An arginine on a helix of the bacterial small ribosomal subunit protein bS16 sits in the middle of our site, with both chains of an antibody Fv gathered around it.

Target: MLRIRLRRMGSNHKPYYRIVVSDSRRTPSGSFVDAIGTYDPRKDPARVNLDVEKALDWMRKGAHPSETVRSLIGKARAAQPGPSVGTLAQAAPVGTAPEQPDPPVEAAT

Starting binder: VH: EVQLEESGGGLVTPGGSLRLSCAASGYTDDYYTMSWVRQTPEKRLEWVAFIIPQIGFTSYPDTVKGRFTISRDDAKNTLYLQMSSLQSEDTAMYYCTRNHGPTMEYWGRGTTLTVSS VL: QAVVTQESALTTSPGETVTLTCRSSTGAITDSHDVNWVQEKPDHLFTGLIGAIDYRIAGVPVRFSGSLIGGKAALTITGAQTEDEAIYFCALVGSRSVVFGGGTKLTVL

The two are predicted to dock like this:
């Protein structure tokens, strides 16, 4: 059970976070599988440094992002350059409605 | 155990449209990637779409981008492939797959699409 | 564009060890890549065996193993059996794409 979540950085009590992949069955302290970015909510605007490609790869493999991390990933994807073919498809799923009428249908073979 | 059953294949003329369906059963995790993969008459496997269910991210190779759309109905546990502007090169057996972690472990038995004039 | 290359055919005998390889035209396959091995048996019966280069799915016989050898992904069958006669595909899996090799027909005589 892999999760993507925020991990507090250091001991100085500033709200500054690492974005990490961890196994929820492991001990909470110091045990994570990968680090994919940082989040500083104290900045204006908040500073997010997120490796979108790593995030997609971990989620493709079944890692579950927390609600906050899911939001950060969405914002990071939206901030990527617009005309890129792969990026555009992920940001706004184009014809996602499964209720589209059936096309002209052929005989089943 | 996961079982996948494709349907909706058939014979279509070039330029036509068709929607494939994949019904999933025995499903206990909804976080793993699902895909459509086709096997051509030459026995080559070609990935045609996948969806990352946690965020609805979809991806396609250039050969089908803009013509094919993958989607999922979570309530029905059903994966779809909407295909348009079909060409003879799209003739293949189409498989639905579901990952176990990093592995495309589960495959259906396939549904045949023939695009011929 | 990436091309994934496999041996077109290999012949082995029951009890022998055989290794199938998978190479990428874009460079060496490393621990950072994700490689799947998929088995096709007669009547279009496909099953995933290994992902992430060396992760064997539960229920897959232990005689199947995945590894990296000299910049290639490898599937090794230690002590091949007659039921292992099949077509084996490798796939190079990225965050946004999947590329299959041409498949290796394994004959067990």

That arginine is target Arg60. Its helix also carries Glu53, Leu56, Asp57, Met59 and Lys61, and leads into a loop from Gly62 to Pro65. Numbering runs sequentially along each chain, and binder residues are marked heavy or light. All structures and binding outcomes here are computed, and none has been measured. Each mutant is compared with its parent, the best design so far.

## Mutant 1

Problem: What is the predicted consequence of changing heavy Tyr32 to Pro, Thr33 to Ile and Pro102 to Thr, with light Asp34 to Ser?

Solution: A steep decline. In the parent, the heavy residues meet target Gly62, Arg60 and Lys61 respectively, and light Asp34 forms a salt bridge with Arg60. The mutant cannot be placed reliably, and no single change can be blamed.

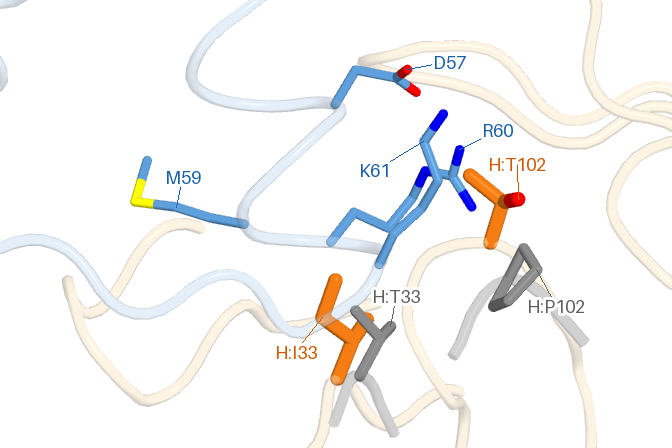
Heavy Pro102 to Thr and Thr33 to Ile, overlaid on the parent's pose near target Arg60 and Lys61, with old side chains gray, new ones orange and the target blue. These views use one predicted model apiece and draw its polar contacts as dashes; only those that persist from model to model count as bonds in the text.

## Mutant 2

Problem: How does predicted binding shift, if at all, with light Arg96 to Leu?

Solution: Sharply downward. This CDR-L3 arginine lies against target Leu56 and makes a salt bridge with Glu53. Leucine is hydrophobic and uncharged, so the missing bridge may explain why no dependable pose emerges.

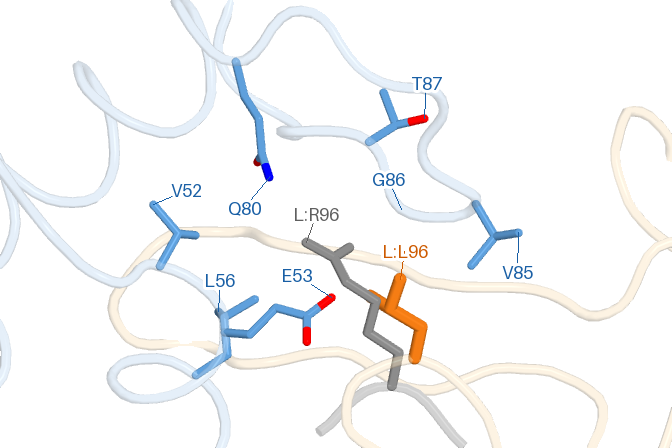
Light Arg96 to Leu, with target Glu53 and Leu56.

## Mutant 3

Problem: How would you describe the impact of light Arg96 to Asn?

Solution: Strongly negative, by prediction, and again the pose is uncertain. Asparagine can hydrogen-bond, but it is short and neutral. Polarity alone apparently cannot replace arginine's reach and charge at target Glu53.

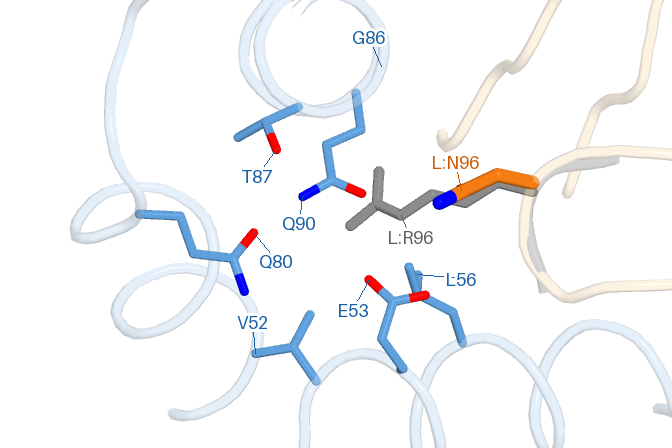
Light Arg96 to Asn, overlaid on the parent's pose near target Glu53 and Leu56.

## Mutant 4

Problem: Should we expect better or worse binding from heavy Ile52 to Met?

Solution: Worse; predicted binding drops. This CDR-H2 isoleucine rests against target Met59 and Arg60, whereas the mutant has no trustworthy placement. A compact, branched side chain may fit here better than a long, flexible one.

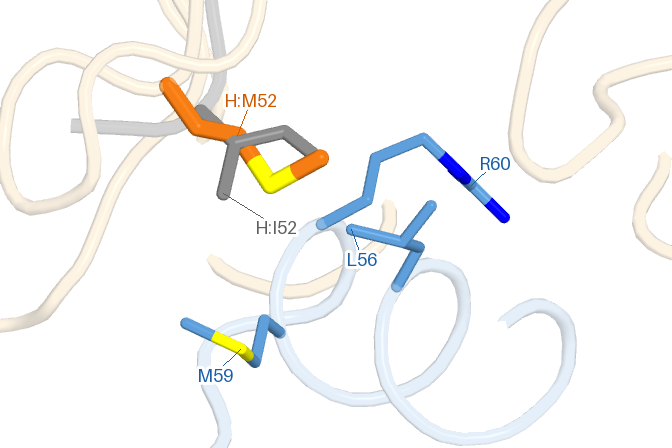
Heavy Ile52 to Met, with target Met59 and Arg60.

## Mutant 5

Problem: Following heavy Tyr31 to Val, Thr33 to Leu, Gln54 to Leu and Ile55 to Phe, how does the binder compare with the parent?

Solution: It is predicted to bind far worse. The parent's Thr33 and Gln54 hydrogen-bond to the target backbone, which leucine side chains cannot do. Its Tyr31 meets target His64, and its Ile55 meets Met59 and Arg70. Without a reliable new pose, the four effects stay entangled.

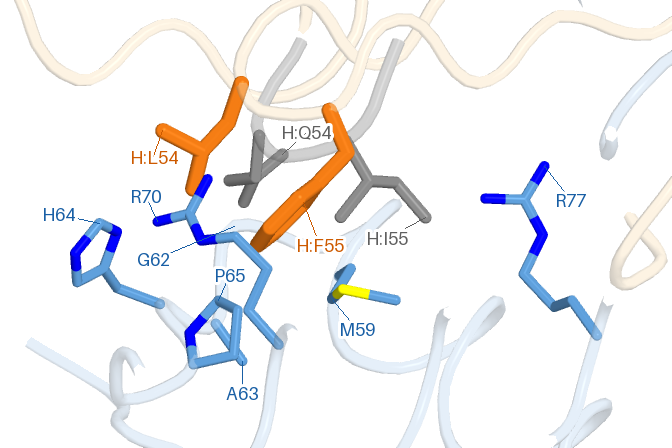
Heavy Ile55 to Phe and Gln54 to Leu, overlaid on the parent's pose near target Met59, Pro65 and Arg70.

## Mutant 6

Problem: Does heavy Pro102 to Gly render the binder less effective?

Solution: Yes, much less, the prediction says. The proline ring in CDR-H3 leans on target Lys61. Glycine removes that surface and frees the backbone, and either loss could explain the unsettled pose.

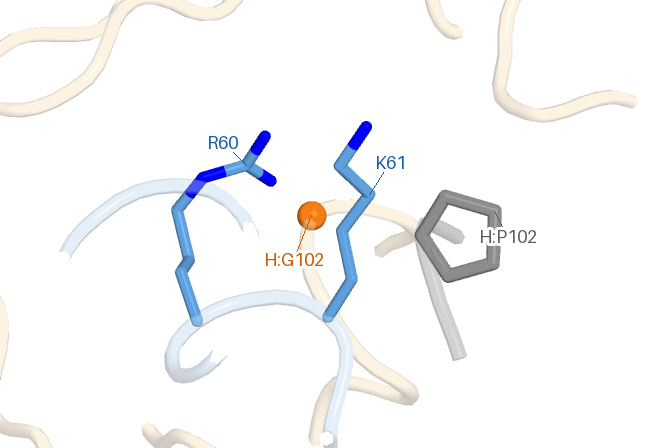
Heavy Pro102 to Gly, overlaid on the parent's pose near target Arg60 and Lys61.

## Mutant 7

Problem: What is the predicted consequence of light Val98 to Thr?

Solution: Improvement. The CDR-L3 valine has no steady target contact, while threonine, of similar shape, hydrogen-bonds to target Arg60, plausibly through its hydroxyl. The pose shifts: heavy Ile55 and light Ser95 gain backbone hydrogen bonds to target Arg77 and Asp57 respectively, and light Asp34 meets Lys61. Arg60 loses its bond to heavy Thr33 and its salt bridge to light Asp34, yet the trade appears favorable. This mutant becomes the parent.

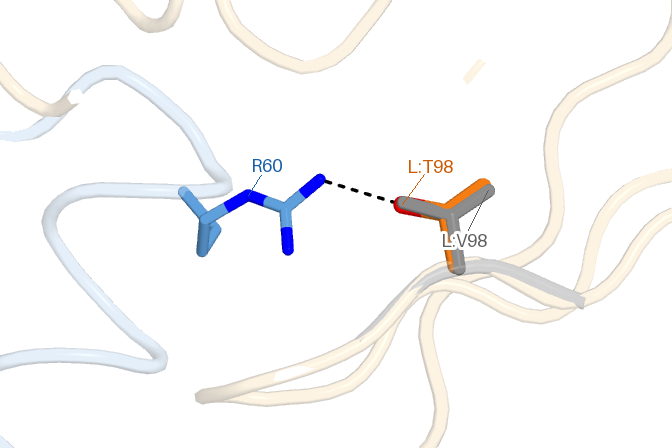
Light Val98 to Thr beside target Arg60, with the old binder overlaid on the new pose.

## Mutant 8

Problem: Which way does binding move with heavy Thr33 to Gly, Ile55 to Leu and Gly56 to Leu, plus light Gly94 to Leu?

Solution: Far downward in the prediction, with no credible pose. In the parent, heavy Thr33 and light Gly94 contact target Arg60, while heavy Ile55 and Gly56 lie by Arg77. Leucines replacing glycines could crowd the interface or strain the loops, but neither idea is tested alone.

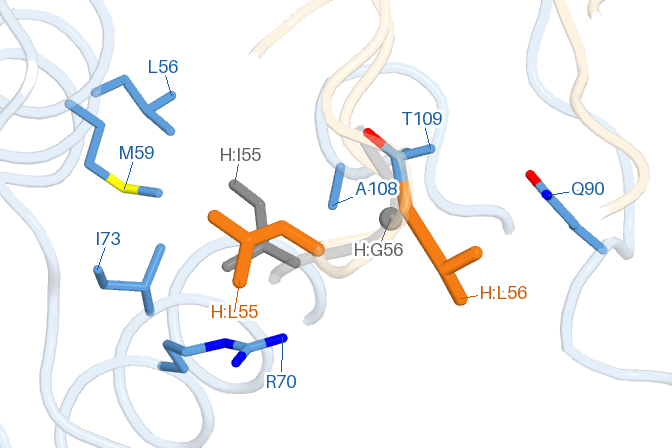
Heavy Ile55 to Leu and Gly56 to Leu, with target Met59 and Arg70.

## Mutant 9

Problem: What impact would you expect from light Ser95 to Ala?

Solution: Positive, most likely. The CDR-L3 serine hydrogen-bonds to target Glu53 and Asp57 and touches Leu56. Alanine keeps only the Leu56 contact, and as the pose shifts, heavy Gln54 settles against target His64. Perhaps a methyl suits the neighboring leucine better than a hydroxyl does. We carry this change forward.

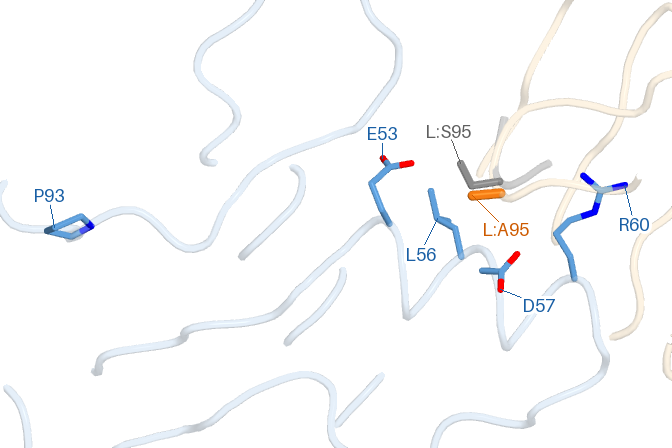
Light Ser95 to Ala, with target Glu53, Leu56 and Asp57.

## Mutant 10

Problem: Is binding better or worse with heavy Tyr31 to Trp, Tyr32 to Phe and Phe57 to Asn, plus light Ser97 to Leu?

Solution: Much worse, as modelled. The parent's tyrosines meet target His64 and Gly62, heavy Phe57 covers Leu56 and Arg77, and light Ser97 bonds through its backbone to Arg60. Losing the Phe57 ring is one suspect, but the mutant's uncertain placement leaves the cause open.

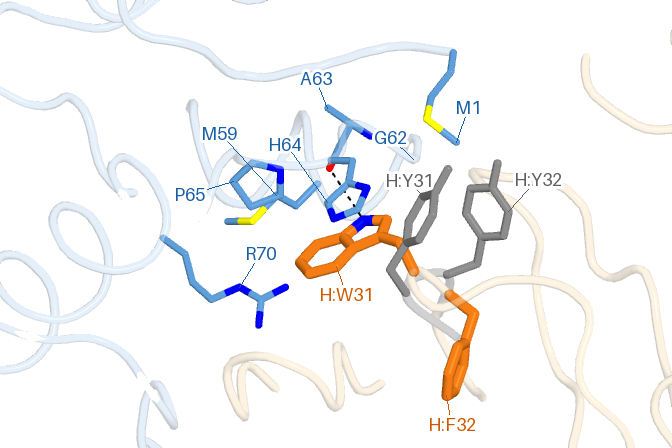
Heavy Tyr31 to Trp and Tyr32 to Phe, with target Gly62, His64 and Pro65.

## Mutant 11

Problem: After heavy Gln54 to Ile, how does the mutant compare with the parent?

Solution: It is predicted to bind comparably. Glutamine hydrogen-bonds to target His64 and lies against Pro65. Isoleucine gives up His64, keeps Pro65, and adds packing and a backbone hydrogen bond with Arg70. The exchange seems even, and the parent stays.

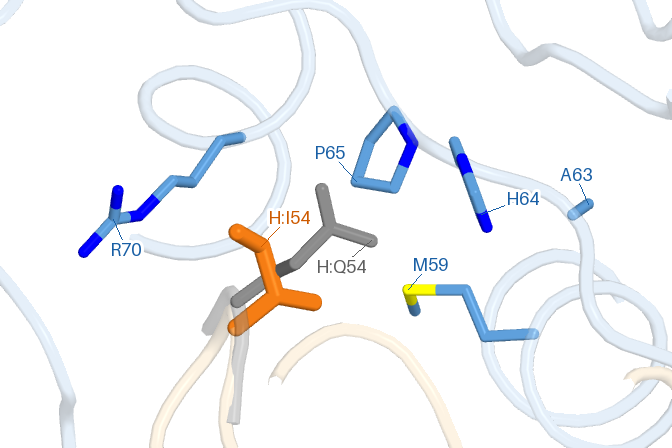
Heavy Gln54 to Ile, with target His64, Pro65 and Arg70.

## Mutant 12

Problem: Does heavy Thr33 to Ile make the binder less effective?

Solution: No, about equally effective by prediction. This CDR-H1 threonine now only grazes target Met59 and Arg60, and isoleucine sits more fully against Arg60. In the shifted pose, heavy Tyr31 and Gln54 gain contacts while heavy Tyr32 and Ile52 lose theirs. These apparently cancel, and we keep threonine.

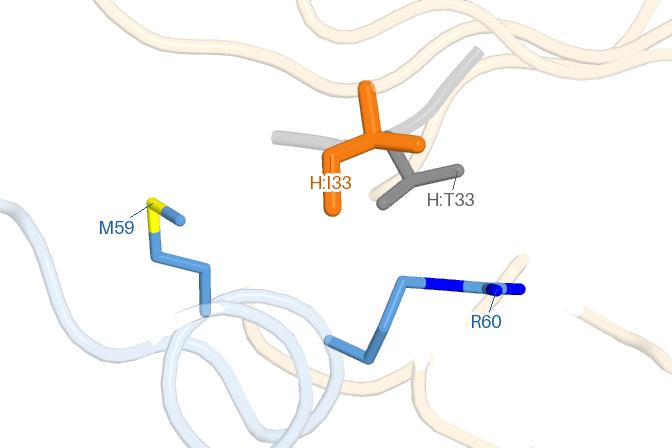
Heavy Thr33 to Ile, with target Met59 and Arg60.

## Mutant 13

Problem: Briefly, what is the consequence of heavy Gly101 to Thr?

Solution: A large predicted decline. The CDR-H3 glycine skims target Arg60, Lys61 and Gly62, and threonine only brushes Lys61. The pose moves, separating heavy Tyr32 from target Gly62 and heavy Gln54 from Pro65. There may be little room for a side chain here.

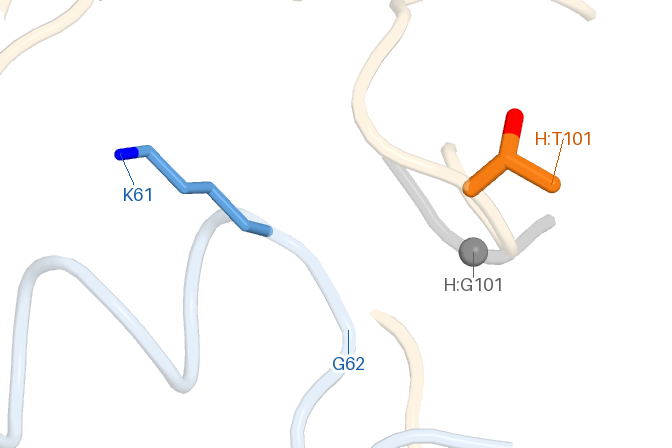
Heavy Gly101 to Thr, with target Lys61 and Gly62.

## Mutant 14

Problem: How does binding shift, if at all, with light Arg96 to Trp?

Solution: Predicted binding falls a long way, and no convincing pose is found. Tryptophan offers ample surface for target Leu56 but no charge for Glu53. Bulk seems no substitute for the salt bridge.

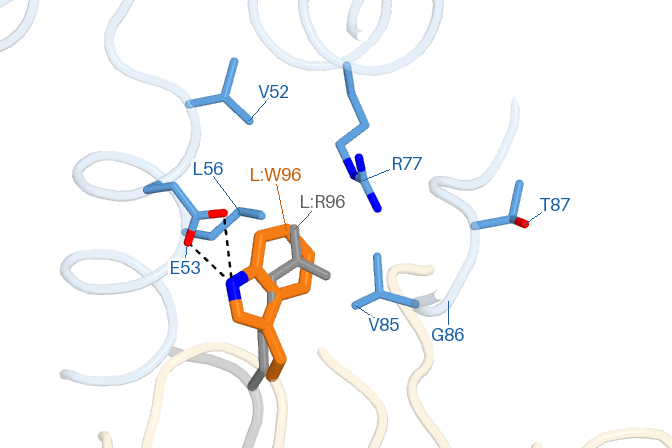
Light Arg96 to Trp, with target Glu53 and Leu56.

## Mutant 15

Problem: What is the impact of heavy Asp30 to Met and Tyr31 to Phe, with light Asp31 to Thr and Asp34 to Asn?

Solution: Positive, according to the prediction. Light Asn34 in CDR-L1 keeps the contact with target Lys61 and adds a hydrogen bond to the Arg60 backbone; an amide can donate to a carbonyl, as a charged aspartate cannot. Heavy Phe31 still meets target His64, and the other two positions make no steady contact before or after. The new bond may help, but no change is isolated. All four pass into the parent.

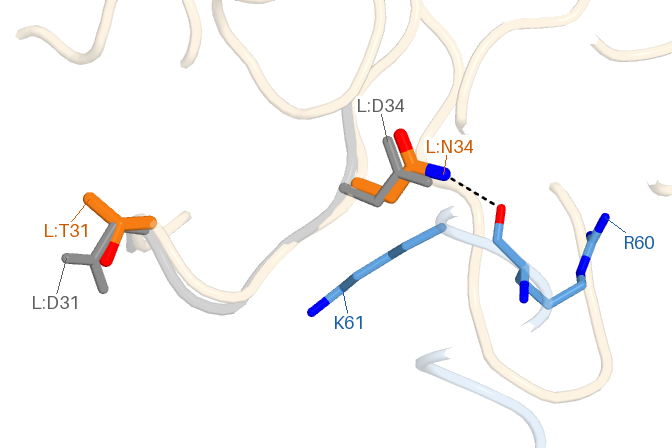
Light Asp34 to Asn and Asp31 to Thr, with target Arg60 and Lys61.

## Mutant 16

Problem: Do heavy Ile52 to Val and Gly56 to Leu, with light Asn34 to Ser and Arg96 to Lys, give better or worse binding?

Solution: Far worse, in the model. The pose shifts, and heavy Val52 and light Ser34 both lack their predecessors' contacts with target Arg60. Heavy Leu56 makes only glancing contact. Light Lys96, although positive, loses the salt bridge to target Glu53 and a hydrogen bond to the Pro83 backbone. Light Ala95 gains contact with Glu53, and the blame cannot be apportioned.

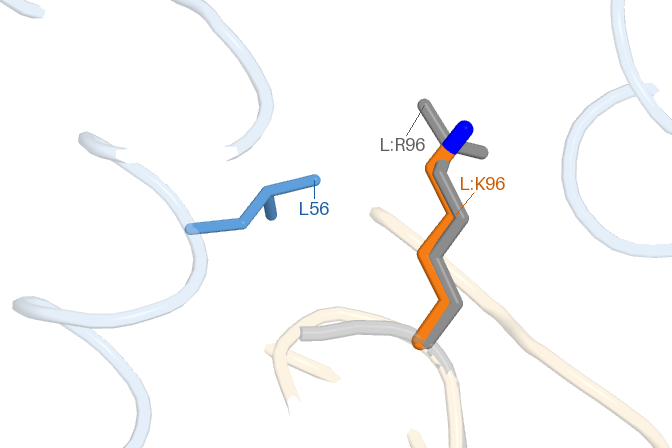
Light Arg96 to Lys near target Leu56, with the old binder overlaid on the new pose.

## Mutant 17

Problem: Following heavy Pro102 to Gln, how does binding compare with the parent's?

Solution: It is predicted to be much weaker. Glutamine still lies against target Lys61, and only the contact between heavy Gln54 and target His64 disappears. The contacts hardly explain so large a drop. Taken with the glycine mutant, it suggests that proline helps shape CDR-H3.

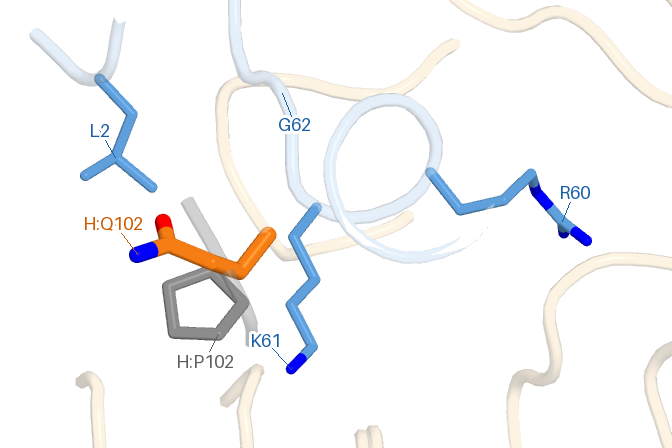
Heavy Pro102 to Gln, with target Arg60, Lys61 and Gly62.

## Mutant 18

Problem: Do heavy Thr58 to Ser, Ser59 to Asn and Pro102 to Lys, with light Ser32 to Thr, render the binder less effective?

Solution: Yes, predicted binding is weaker. Heavy Lys102 only brushes target Leu2 and the like-charged Lys61. Heavy positions 58 and 59 still make no steady contact, and light Thr32 keeps the backbone hydrogen bond to Lys61. Heavy Thr33 gains contact with target Arg60, while heavy Gln54 leaves His64. Losing proline is a plausible cause, though not isolated here.

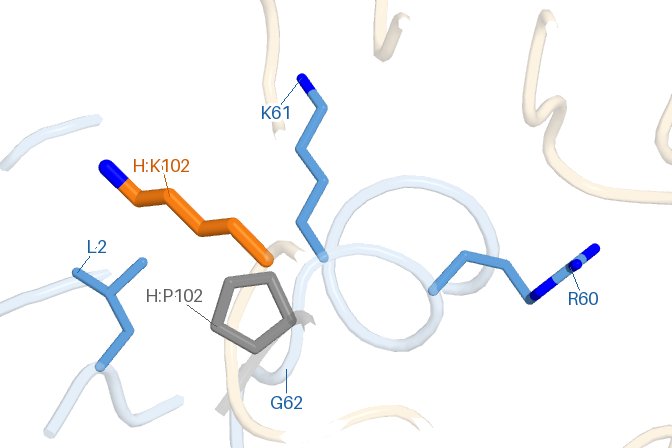
Heavy Pro102 to Lys, with target Leu2 and Lys61.

## What the target wants

Mutant 15 is the best design overall, with a confidently modelled interface and far better predicted binding than the start. It carries heavy Met30 and Phe31 and light Thr31, Asn34, Ala95 and Thr98.

Final binder: VH: EVQLEESGGGLVTPGGSLRLSCAASGYTDMFYTMSWVRQTPEKRLEWVAFIIPQIGFTSYPDTVKGRFTISRDDAKNTLYLQMSSLQSEDTAMYYCTRNHGPTMEYWGRGTTLTVSS VL: QAVVTQESALTTSPGETVTLTCRSSTGAITTSHNVNWVQEKPDHLFTGLIGAIDYRIAGVPVRFSGSLIGGKAALTITGAQTEDEAIYFCALVGARSTVFGGGTKLTVL

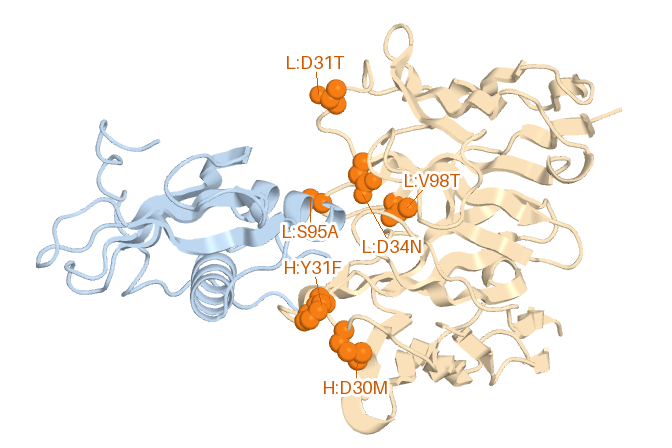
The final complex, with the target pale blue, the binder pale orange and the side chains that differ from the start as orange spheres.

The predictions favor surrounding target Arg60 with neutral hydrogen-bond partners: light Thr98, light Asn34, and the backbones of light Gly94 and Ser97. Heavy Phe50, heavy Ile52 and light Val93 supply nonpolar packing there. They also favor arginine at light 96 for target Glu53, and a small alanine at light 95 beside Leu56.

On the heavy chain, the favored design keeps Gly101 and Pro102 near target Lys61, branched Ile52 and Ile55 against Met59, and aromatic rings at 31, 32 and 57, although those rings and Ile55 are never changed singly. Heavy 33 and 54 each accept isoleucine without predicted gain.

The predictions disfavor replacing light Arg96 or heavy Pro102, enlarging heavy Gly101, and exchanging heavy Ile52 for methionine.